The starting design is an antibody Fv that sits against loops and neighbouring helices of an OST-HTH/LOTUS domain-containing protein from Clostridium porci.

Target sequence: MSKSEIEREITRIIHDNNGVVDNLSIIHDELRKSHPSFDVKQYGFSRISSFIRSFGTFKIKDNVVQLK

Starting design: VH: EVQLVQSGAEVKKPGESLRISCKGSGYSSTISSISWVRQMPGKGLEWMGRINFSNSKINYSPSFQGHVTLSADKSISTAYLQWSSLKASDTAIYYCARNKPRSSGILESWGQGTLVTVSS VL: DIQMTQSPSSLSASVGDRVTITCRASQSVEDNLNWYQQKPGKAPKLLIYAASKLQSGVPSRFSGRLSGTDFTLTISSLQPEDFATYYCQQYFSYPGTFGQGTKVEIK

Here is the predicted structure of the unmutated complex.
Amino acid sequence: MSKSEIEREITRIIHDNNGVVDNLSIIHDELRKSHPSFDVKQYGFSRISSFIRSFGTFKIKDNVVQLK
Amino acid sequence: EVQLVQSGAEVKKPGESLRISCKGSGYSSTISSISWVRQMPGKGLEWMGRINFSNSKINYSPSFQGHVTLSADKSISTAYLQWSSLKASDTAIYYCARNKPRSSGILESWGQGTLVTVSS
Amino acid sequence: DIQMTQSPSSLSASVGDRVTITCRASQSVEDNLNWYQQKPGKAPKLLIYAASKLQSGVPSRFSGRLSGTDFTLTISSLQPEDFATYYCQQYFSYPGTFGQGTKVEIK
Repeated sequence: MSKSEIEREITRIIHDNNGVVDNLSIIHDELRKSHPSFDVKQYGFSRISSFIRSFGTFKIKDNVVQLK
Repeated sequence: EVQLVQSGAEVKKPGESLRISCKGSGYSSTISSISWVRQMPGKGLEWMGRINFSNSKINYSPSFQGHVTLSADKSISTAYLQWSSLKASDTAIYYCARNKPRSSGILESWGQGTLVTVSS
Repeated sequence: DIQMTQSPSSLSASVGDRVTITCRASQSVEDNLNWYQQKPGKAPKLLIYAASKLQSGVPSRFSGRLSGTDFTLTISSLQPEDFATYYCQQYFSYPGTFGQGTKVEIK
């Protein structure tokens, strides 16, 4: 899946969680559920947190994810 | 300072219901979360779940899903841990802990623990 | 579930000793790792969060370090009040799994 598709999916997950995802593993699990082969290494990252930050539209603090 | 005061020790029989409480001060209505942790006699710590007061979200450990219920009464800054039907294996100390603000699992402040003894 | 394996399960040490406790995650948890201290009959106390950040009010003799999936808690000069059981906990994914604990005893 493209990076833009992933960004839209992450944004949808945040919205479905009332603007705050209490643990980034929820995002990771939802992405893998819909796309079982999802792996951040395919996009040049070693950490899911770094990948999510790379879009510039999300912030993560202590595993909590929300829109900027 | 956040202080968490838990309800007193309980002695129960299998099949009985129980609700224990964790009362705190200094909760923020937008970011307050309370986690519950079990410690069986002579054993380590087990994360049971968490309730977020600001959005009413509850996350359970799969090991406790369906066996316990977390709830809260925000008006009195109190979280609850409840069993509808206790088992002997529920004998343990139960801690509540306040999550660090905007944290999914950093347990910053802890209650004193509630000993629950379940025996025939 | 992510497994957290602590070593050693217990150790004996003298006041002034340097003590190192390790915790290994079964898969990457990034830096989402806490360390807690628990004394007999008392609630756990947060020492370190985010692998290496010292909680407010915790003495600077405590430090945390990570390398990949290996995490260490170090006490640079053991004090009498440091005899306790120490637990690591990952919070990368639910359920937030604890290690089995390391008991630090008086030699």

Every structure and effect on binding here is a computed estimate, plausible perhaps, but never measured. Binder residues are marked HC (heavy chain) or LC (light chain) and numbered sequentially along each chain.

In CDR-L3, LC Y91 rests against target D62 and N63, LC F92 against target L24 and I48, and LC Y94 against target N23. From CDR-L1, LC E30 hydrogen-bonds to the backbone of target I48 and S49. CDR-H2 supplies a salt bridge from HC R50 to target D22, while CDR-H3 reaches target N23, D62 and Q66. This design is the first reference, meaning the best so far, on which each trial is built.

Trial 1. What happens with HC S104H, LC E30Y and LC N32S?

Prediction: Binding is expected to be much weaker. In the reference, HC S104 hydrogen-bonds to target N23, LC E30 to target I48 and S49, and LC N32 lies against target N63. The variant cannot be placed reliably, so its contacts are unknown, but bulky rings may fit these polar sites poorly.

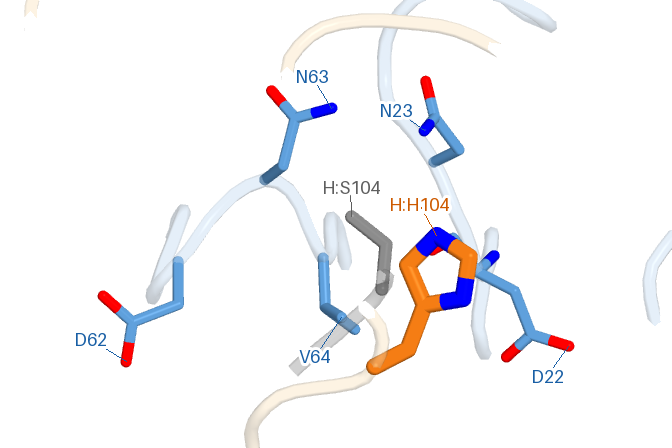
HC S104H, overlaid on the reference pose near target D22 and N23, with the old side chain gray, the new one orange and target residues blue. Here and below, any dashes link polar atoms that lie close in one sampled model; some don't hold up in repeat predictions, and the text doesn't count them.

Trial 2. How do HC G105L and LC F92W fare?

Prediction: The pair scores below the reference. HC G105 has no stable target contact, while LC F92 covers the hydrophobic target residues L24 and I48. Both edits add bulk, but without a dependable pose neither can be singled out.

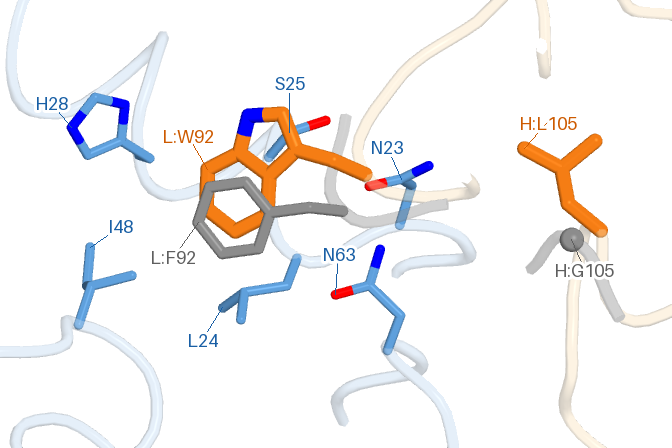
LC F92W and HC G105L near target N23, L24 and I48.

Trial 3. What if LC F92W comes with HC F53P?

Prediction: Predicted affinity is lower. HC F53 makes no lasting contact, though proline could reshape its loop, CDR-H2. The variant's position is uncertain, leaving open how tryptophan meets target L24 and I48.

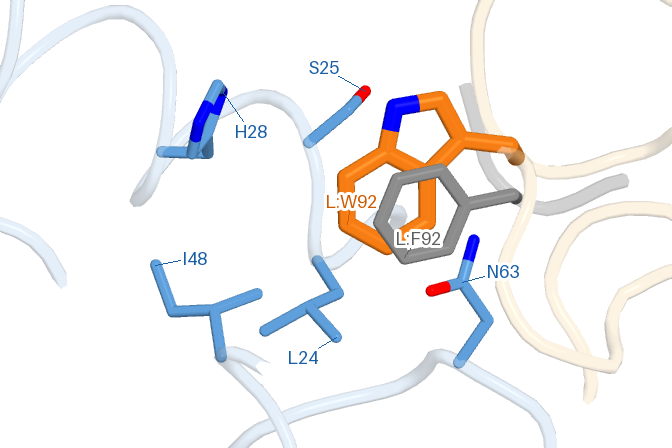
LC F92W beside target L24, S25 and I48.

Trial 4. What do LC Y91N and LC F92T do?

Prediction: They are predicted to weaken binding greatly, and no clear pose emerges. Two adjacent rings give way to small polar groups, which probably cover less of target D62, N63, L24 and I48.

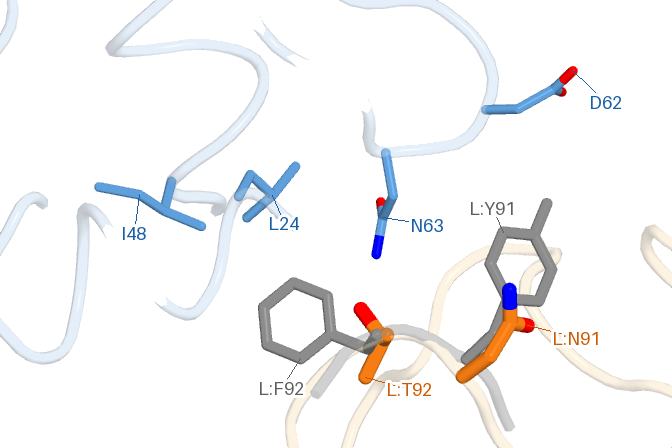
LC Y91N and LC F92T with target L24, I48, D62 and N63.

Trial 5. How about HC N55M, HC S103N and LC N32Y?

Prediction: By the model, this variant is far less likely to bind. Beforehand, HC N55 grazes target D22, HC S103 grazes target D62 and V64, and LC N32 sits against target N63. Larger side chains might crowd these spots, though no reliable structure confirms it.

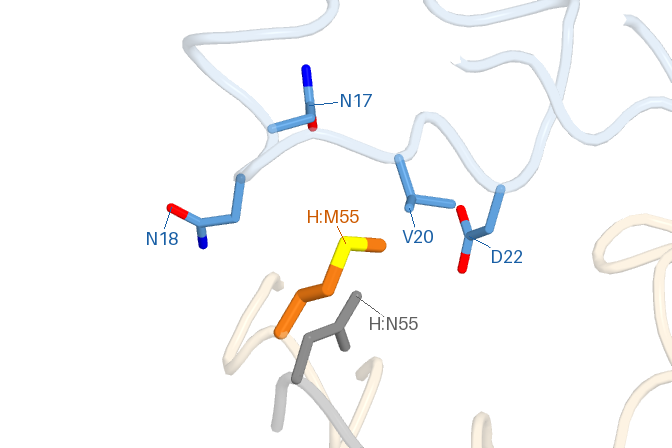
HC N55M near target N18, V20 and D22.

Trial 6. What follows from LC D31W and LC F92S?

Prediction: The variant scores far below the reference, and its placement is unresolved. LC D31 offers a negative charge at the edge of target R47, and LC F92 a ring against target L24 and I48. Losing either could matter.

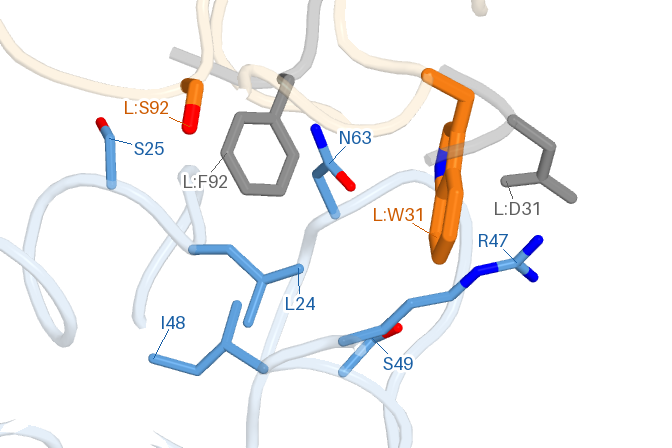
LC D31W and LC F92S with target L24, R47 and I48.

Trial 7. Where do HC R50N and LC Y91L lead?

Prediction: Modelled affinity is much lower. The edits remove the charge that pairs with target D22 and the ring that lies on target D62 and N63. The new contacts are uncertain, and the two losses cannot be weighed separately.

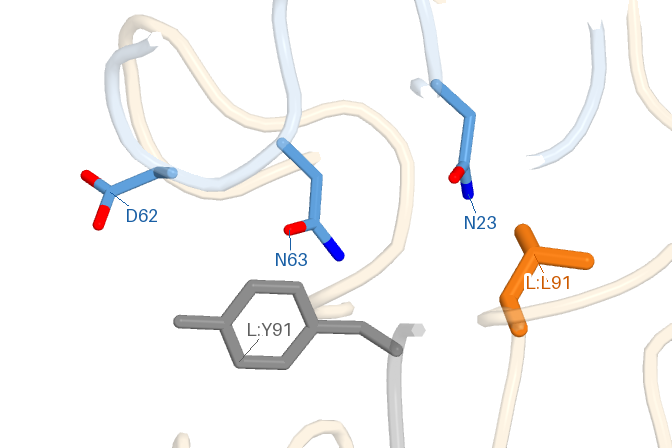
LC Y91L beside target N23, D62 and N63.

Trial 8. What is the effect of HC I106H with LC F92T?

Prediction: Binding is predicted to weaken sharply, with no trustworthy pose. HC I106 leans on target D62, and LC F92 on target L24 and I48. Threonine is plausibly too small for that hydrophobic patch, although histidine may contribute to the drop.

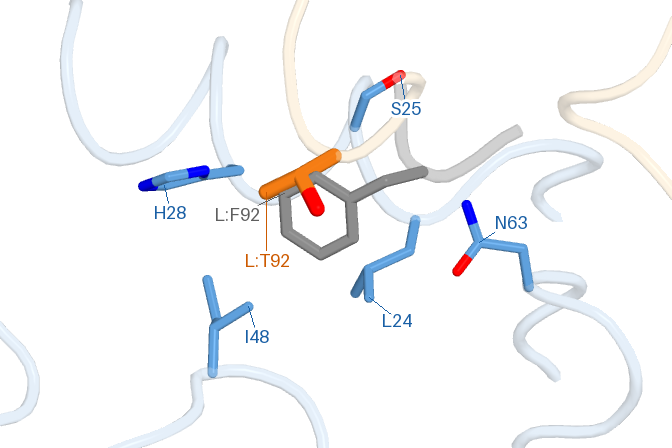
LC F92T facing target L24 and I48.

Trial 9. What happens with HC S29F, LC D31E and LC F92W?

Prediction: Predicted affinity is higher, and all three edits enter the reference. LC E31, one carbon longer than aspartate, turns a glancing contact with target R47 into a salt bridge. LC W92 keeps the contacts with target L24, I48 and N63, adding packing and a backbone hydrogen bond to target S25. Neither residue at HC 29 has a stable contact.

Elsewhere, HC S104 and LC Y94 gain hydrogen bonds to target D22, while HC R102 loses its bond to target Q66. Since LC F92W also appears in two losing trials, its value may depend on the accompanying edits.

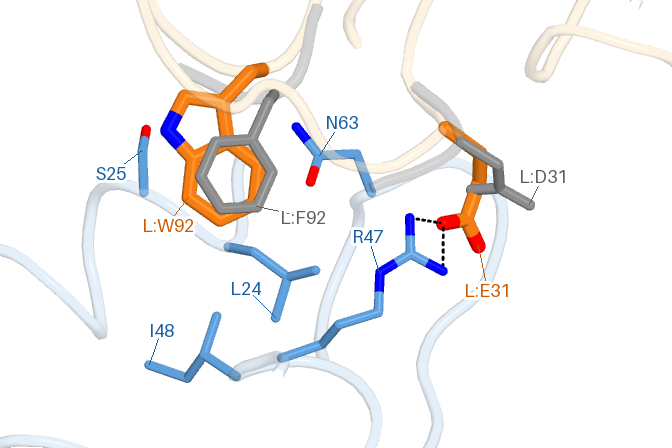
LC F92W and LC D31E with target L24, S25, R47 and I48.

Trial 10. How do HC G105L and LC Y91I fare?

Prediction: They score far below the new reference and leave the pose undetermined. Branched isoleucine may not reproduce tyrosine's flat contact with target D62 and N63. HC G105 has no steady partner, but leucine there could restrict CDR-H3.

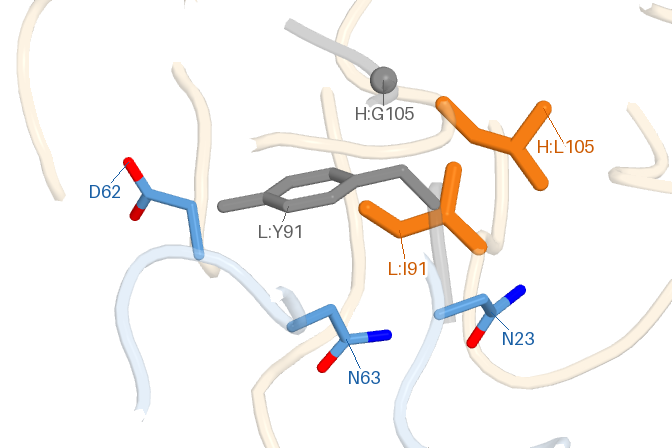
LC Y91I and HC G105L near target N23, D62 and N63.

Trial 11. What about HC P101L, HC R102Y and LC Y91F?

Prediction: The model finds binding much less likely and settles on no clear arrangement. HC P101 and HC R102 only brush target K61, the latter also target V64. Phenylalanine retains the ring that meets target D62 and N63, so the old contacts do not explain the drop.

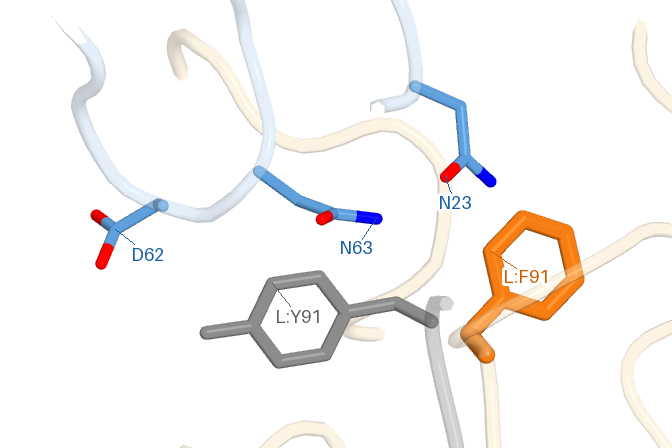
LC Y91F next to target N23, D62 and N63.

Trial 12. What do HC P101R and HC S103T do?

Prediction: Computed affinity is far lower. HC P101 skims target K61, and HC S103 skims target D62 and V64. Arginine might repel that lysine, or the loop might change shape, but there is no dependable pose to check.

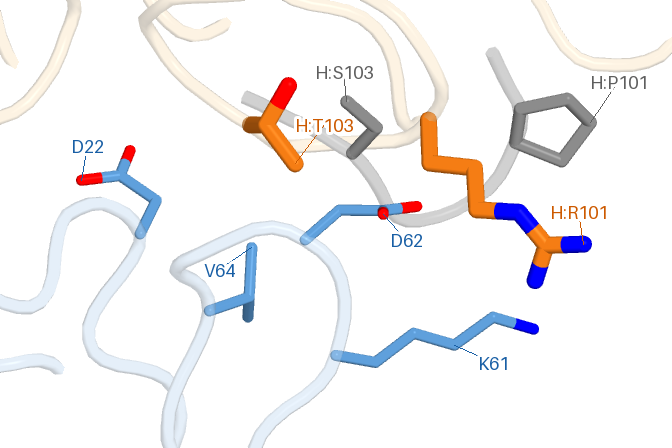
HC P101R and HC S103T near target K61, D62 and V64.

Trial 13. What comes of LC E31I and LC Y94F?

Prediction: These edits are predicted to weaken binding greatly. They remove the carboxylate that pairs with target R47 and the hydroxyl that presumably bonds to target D22. The new geometry is uncertain, but those polar losses are a likely cause.

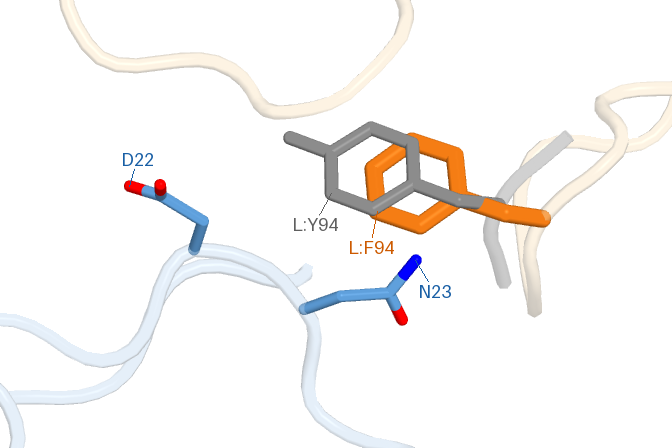
LC Y94F beside target D22 and N23.

Trial 14. How about HC R50I with LC Y49R?

Prediction: The pair scores far above the reference, and both edits are carried forward. HC I50 gives up the salt bridge to target D22, and framework residue LC R49 loses tyrosine's faint contact with target D62. Neither new side chain steadily touches the target.

The gains appear elsewhere in CDR-H2: HC S54 packs against target V20, and HC N55 hydrogen-bonds to target N18 and the backbone of target V20. HC S104 loses its bond to target N23. Removing the long HC arginine may let CDR-H2 settle closer, though neither edit is tested alone.

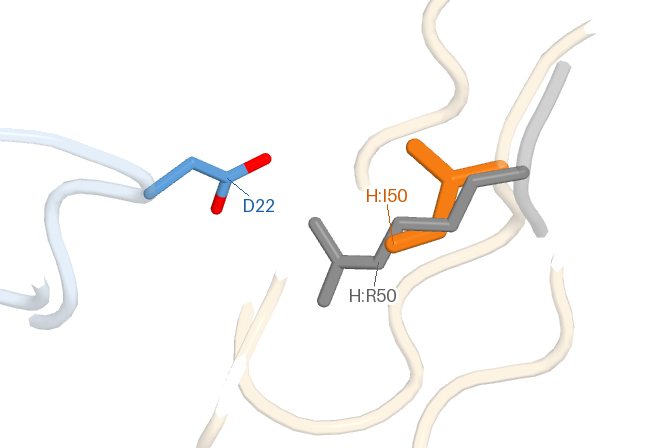
HC R50I with target D22.

Trial 15. What follows from HC K100Y and LC W92D?

Prediction: Expected affinity is much lower, and the variant has no reliable placement. HC K100 forms a salt bridge with target D62 while lying near the like-charged target K61. LC W92 covers target L24, S25 and I48, a largely hydrophobic surface that probably suits a small, charged aspartate poorly.

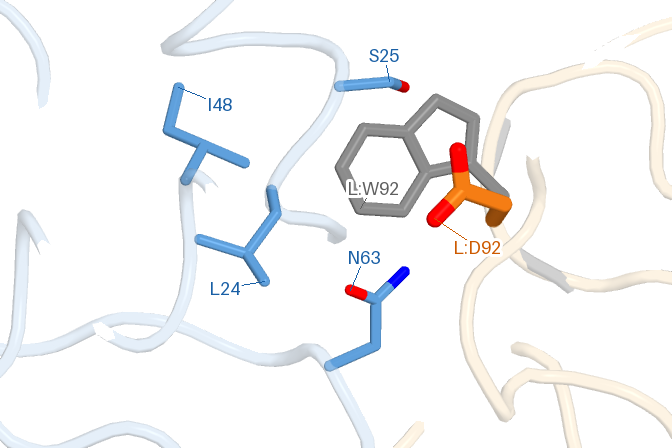
LC W92D, overlaid on the reference pose near target L24, S25 and I48.

Trial 16. What is the effect of HC K100P with HC R102G?

Prediction: They are predicted to strengthen binding, and both join the reference. HC P100 has no stable contact, shedding both the salt bridge to target D62 and the repulsion from target K61. HC G102 brushes target K61 and V64, as arginine does.

LC R49 now forms a salt bridge with target D62, and HC S103 and LC Y91 pack against that same residue, although LC E30 loses a salt bridge to target R47. Plausibly, the design benefits from less positive charge near target K61 while target D62 keeps a partner.

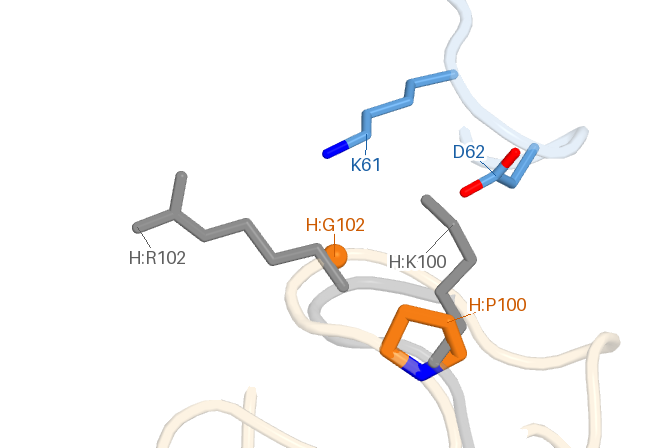
HC K100P and HC R102G near target K61 and D62.

Trial 17. What happens with HC G102L, HC S104V and LC N32S?

Prediction: The variant scores below the reference. HC L102 adds only a light touch on target Q66. HC V104 packs against target D22 and V64 but lacks serine's hydrogen bond to the target D22 backbone. LC S32 hardly reaches target N63, where asparagine both packs and hydrogen-bonds. Packing on target D62 also diminishes, so the added hydrophobic contact seems not to repay the losses.

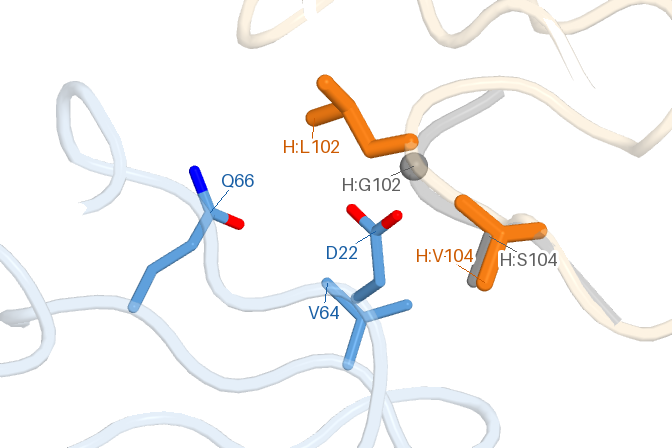
HC S104V and HC G102L with target D22, V64 and Q66.

The best design overall comes from trial 16 and carries HC S29F, HC R50I, HC K100P, HC R102G, LC D31E, LC Y49R and LC F92W. Its predicted affinity is far higher than the starting design's, and its interface is modelled with confidence.

Final design: VH: EVQLVQSGAEVKKPGESLRISCKGSGYSFTISSISWVRQMPGKGLEWMGIINFSNSKINYSPSFQGHVTLSADKSISTAYLQWSSLKASDTAIYYCARNPPGSSGILESWGQGTLVTVSS VL: DIQMTQSPSSLSASVGDRVTITCRASQSVEENLNWYQQKPGKAPKLLIRAASKLQSGVPSRFSGRLSGTDFTLTISSLQPEDFATYYCQQYWSYPGTFGQGTKVEIK

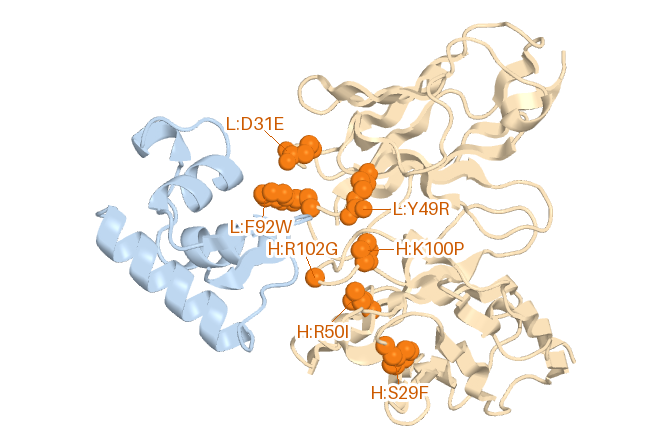
The whole complex, with the target pale blue, the binder pale orange and side chains that differ from the start as orange spheres.

For this target, the predictions favor an aromatic centre surrounded by polar partners, with the caution that no edit is tested alone. LC 92 suits a large ring over target L24 and I48, with tryptophan also reaching target S25. LC 91 suits tyrosine against target D62 and N63. Complementary charges flank them: LC E31 for target R47 and LC R49 for target D62.

The favored hydrogen bonds run from LC E30 to target I48 and S49, from LC N32 to target N63, and from HC N52, HC N55, HC N59, HC S104 and LC Y94 to target D22, which appears well served by neutral partners. HC S54 adds packing on target V20, as HC S103 and HC I106 do on target D62.

The predictions argue against small or charged residues at LC 92, replacing LC Y91, leucine at HC 105, positive charge near target K61, and trading hydrogen-bonding side chains for hydrophobic bulk.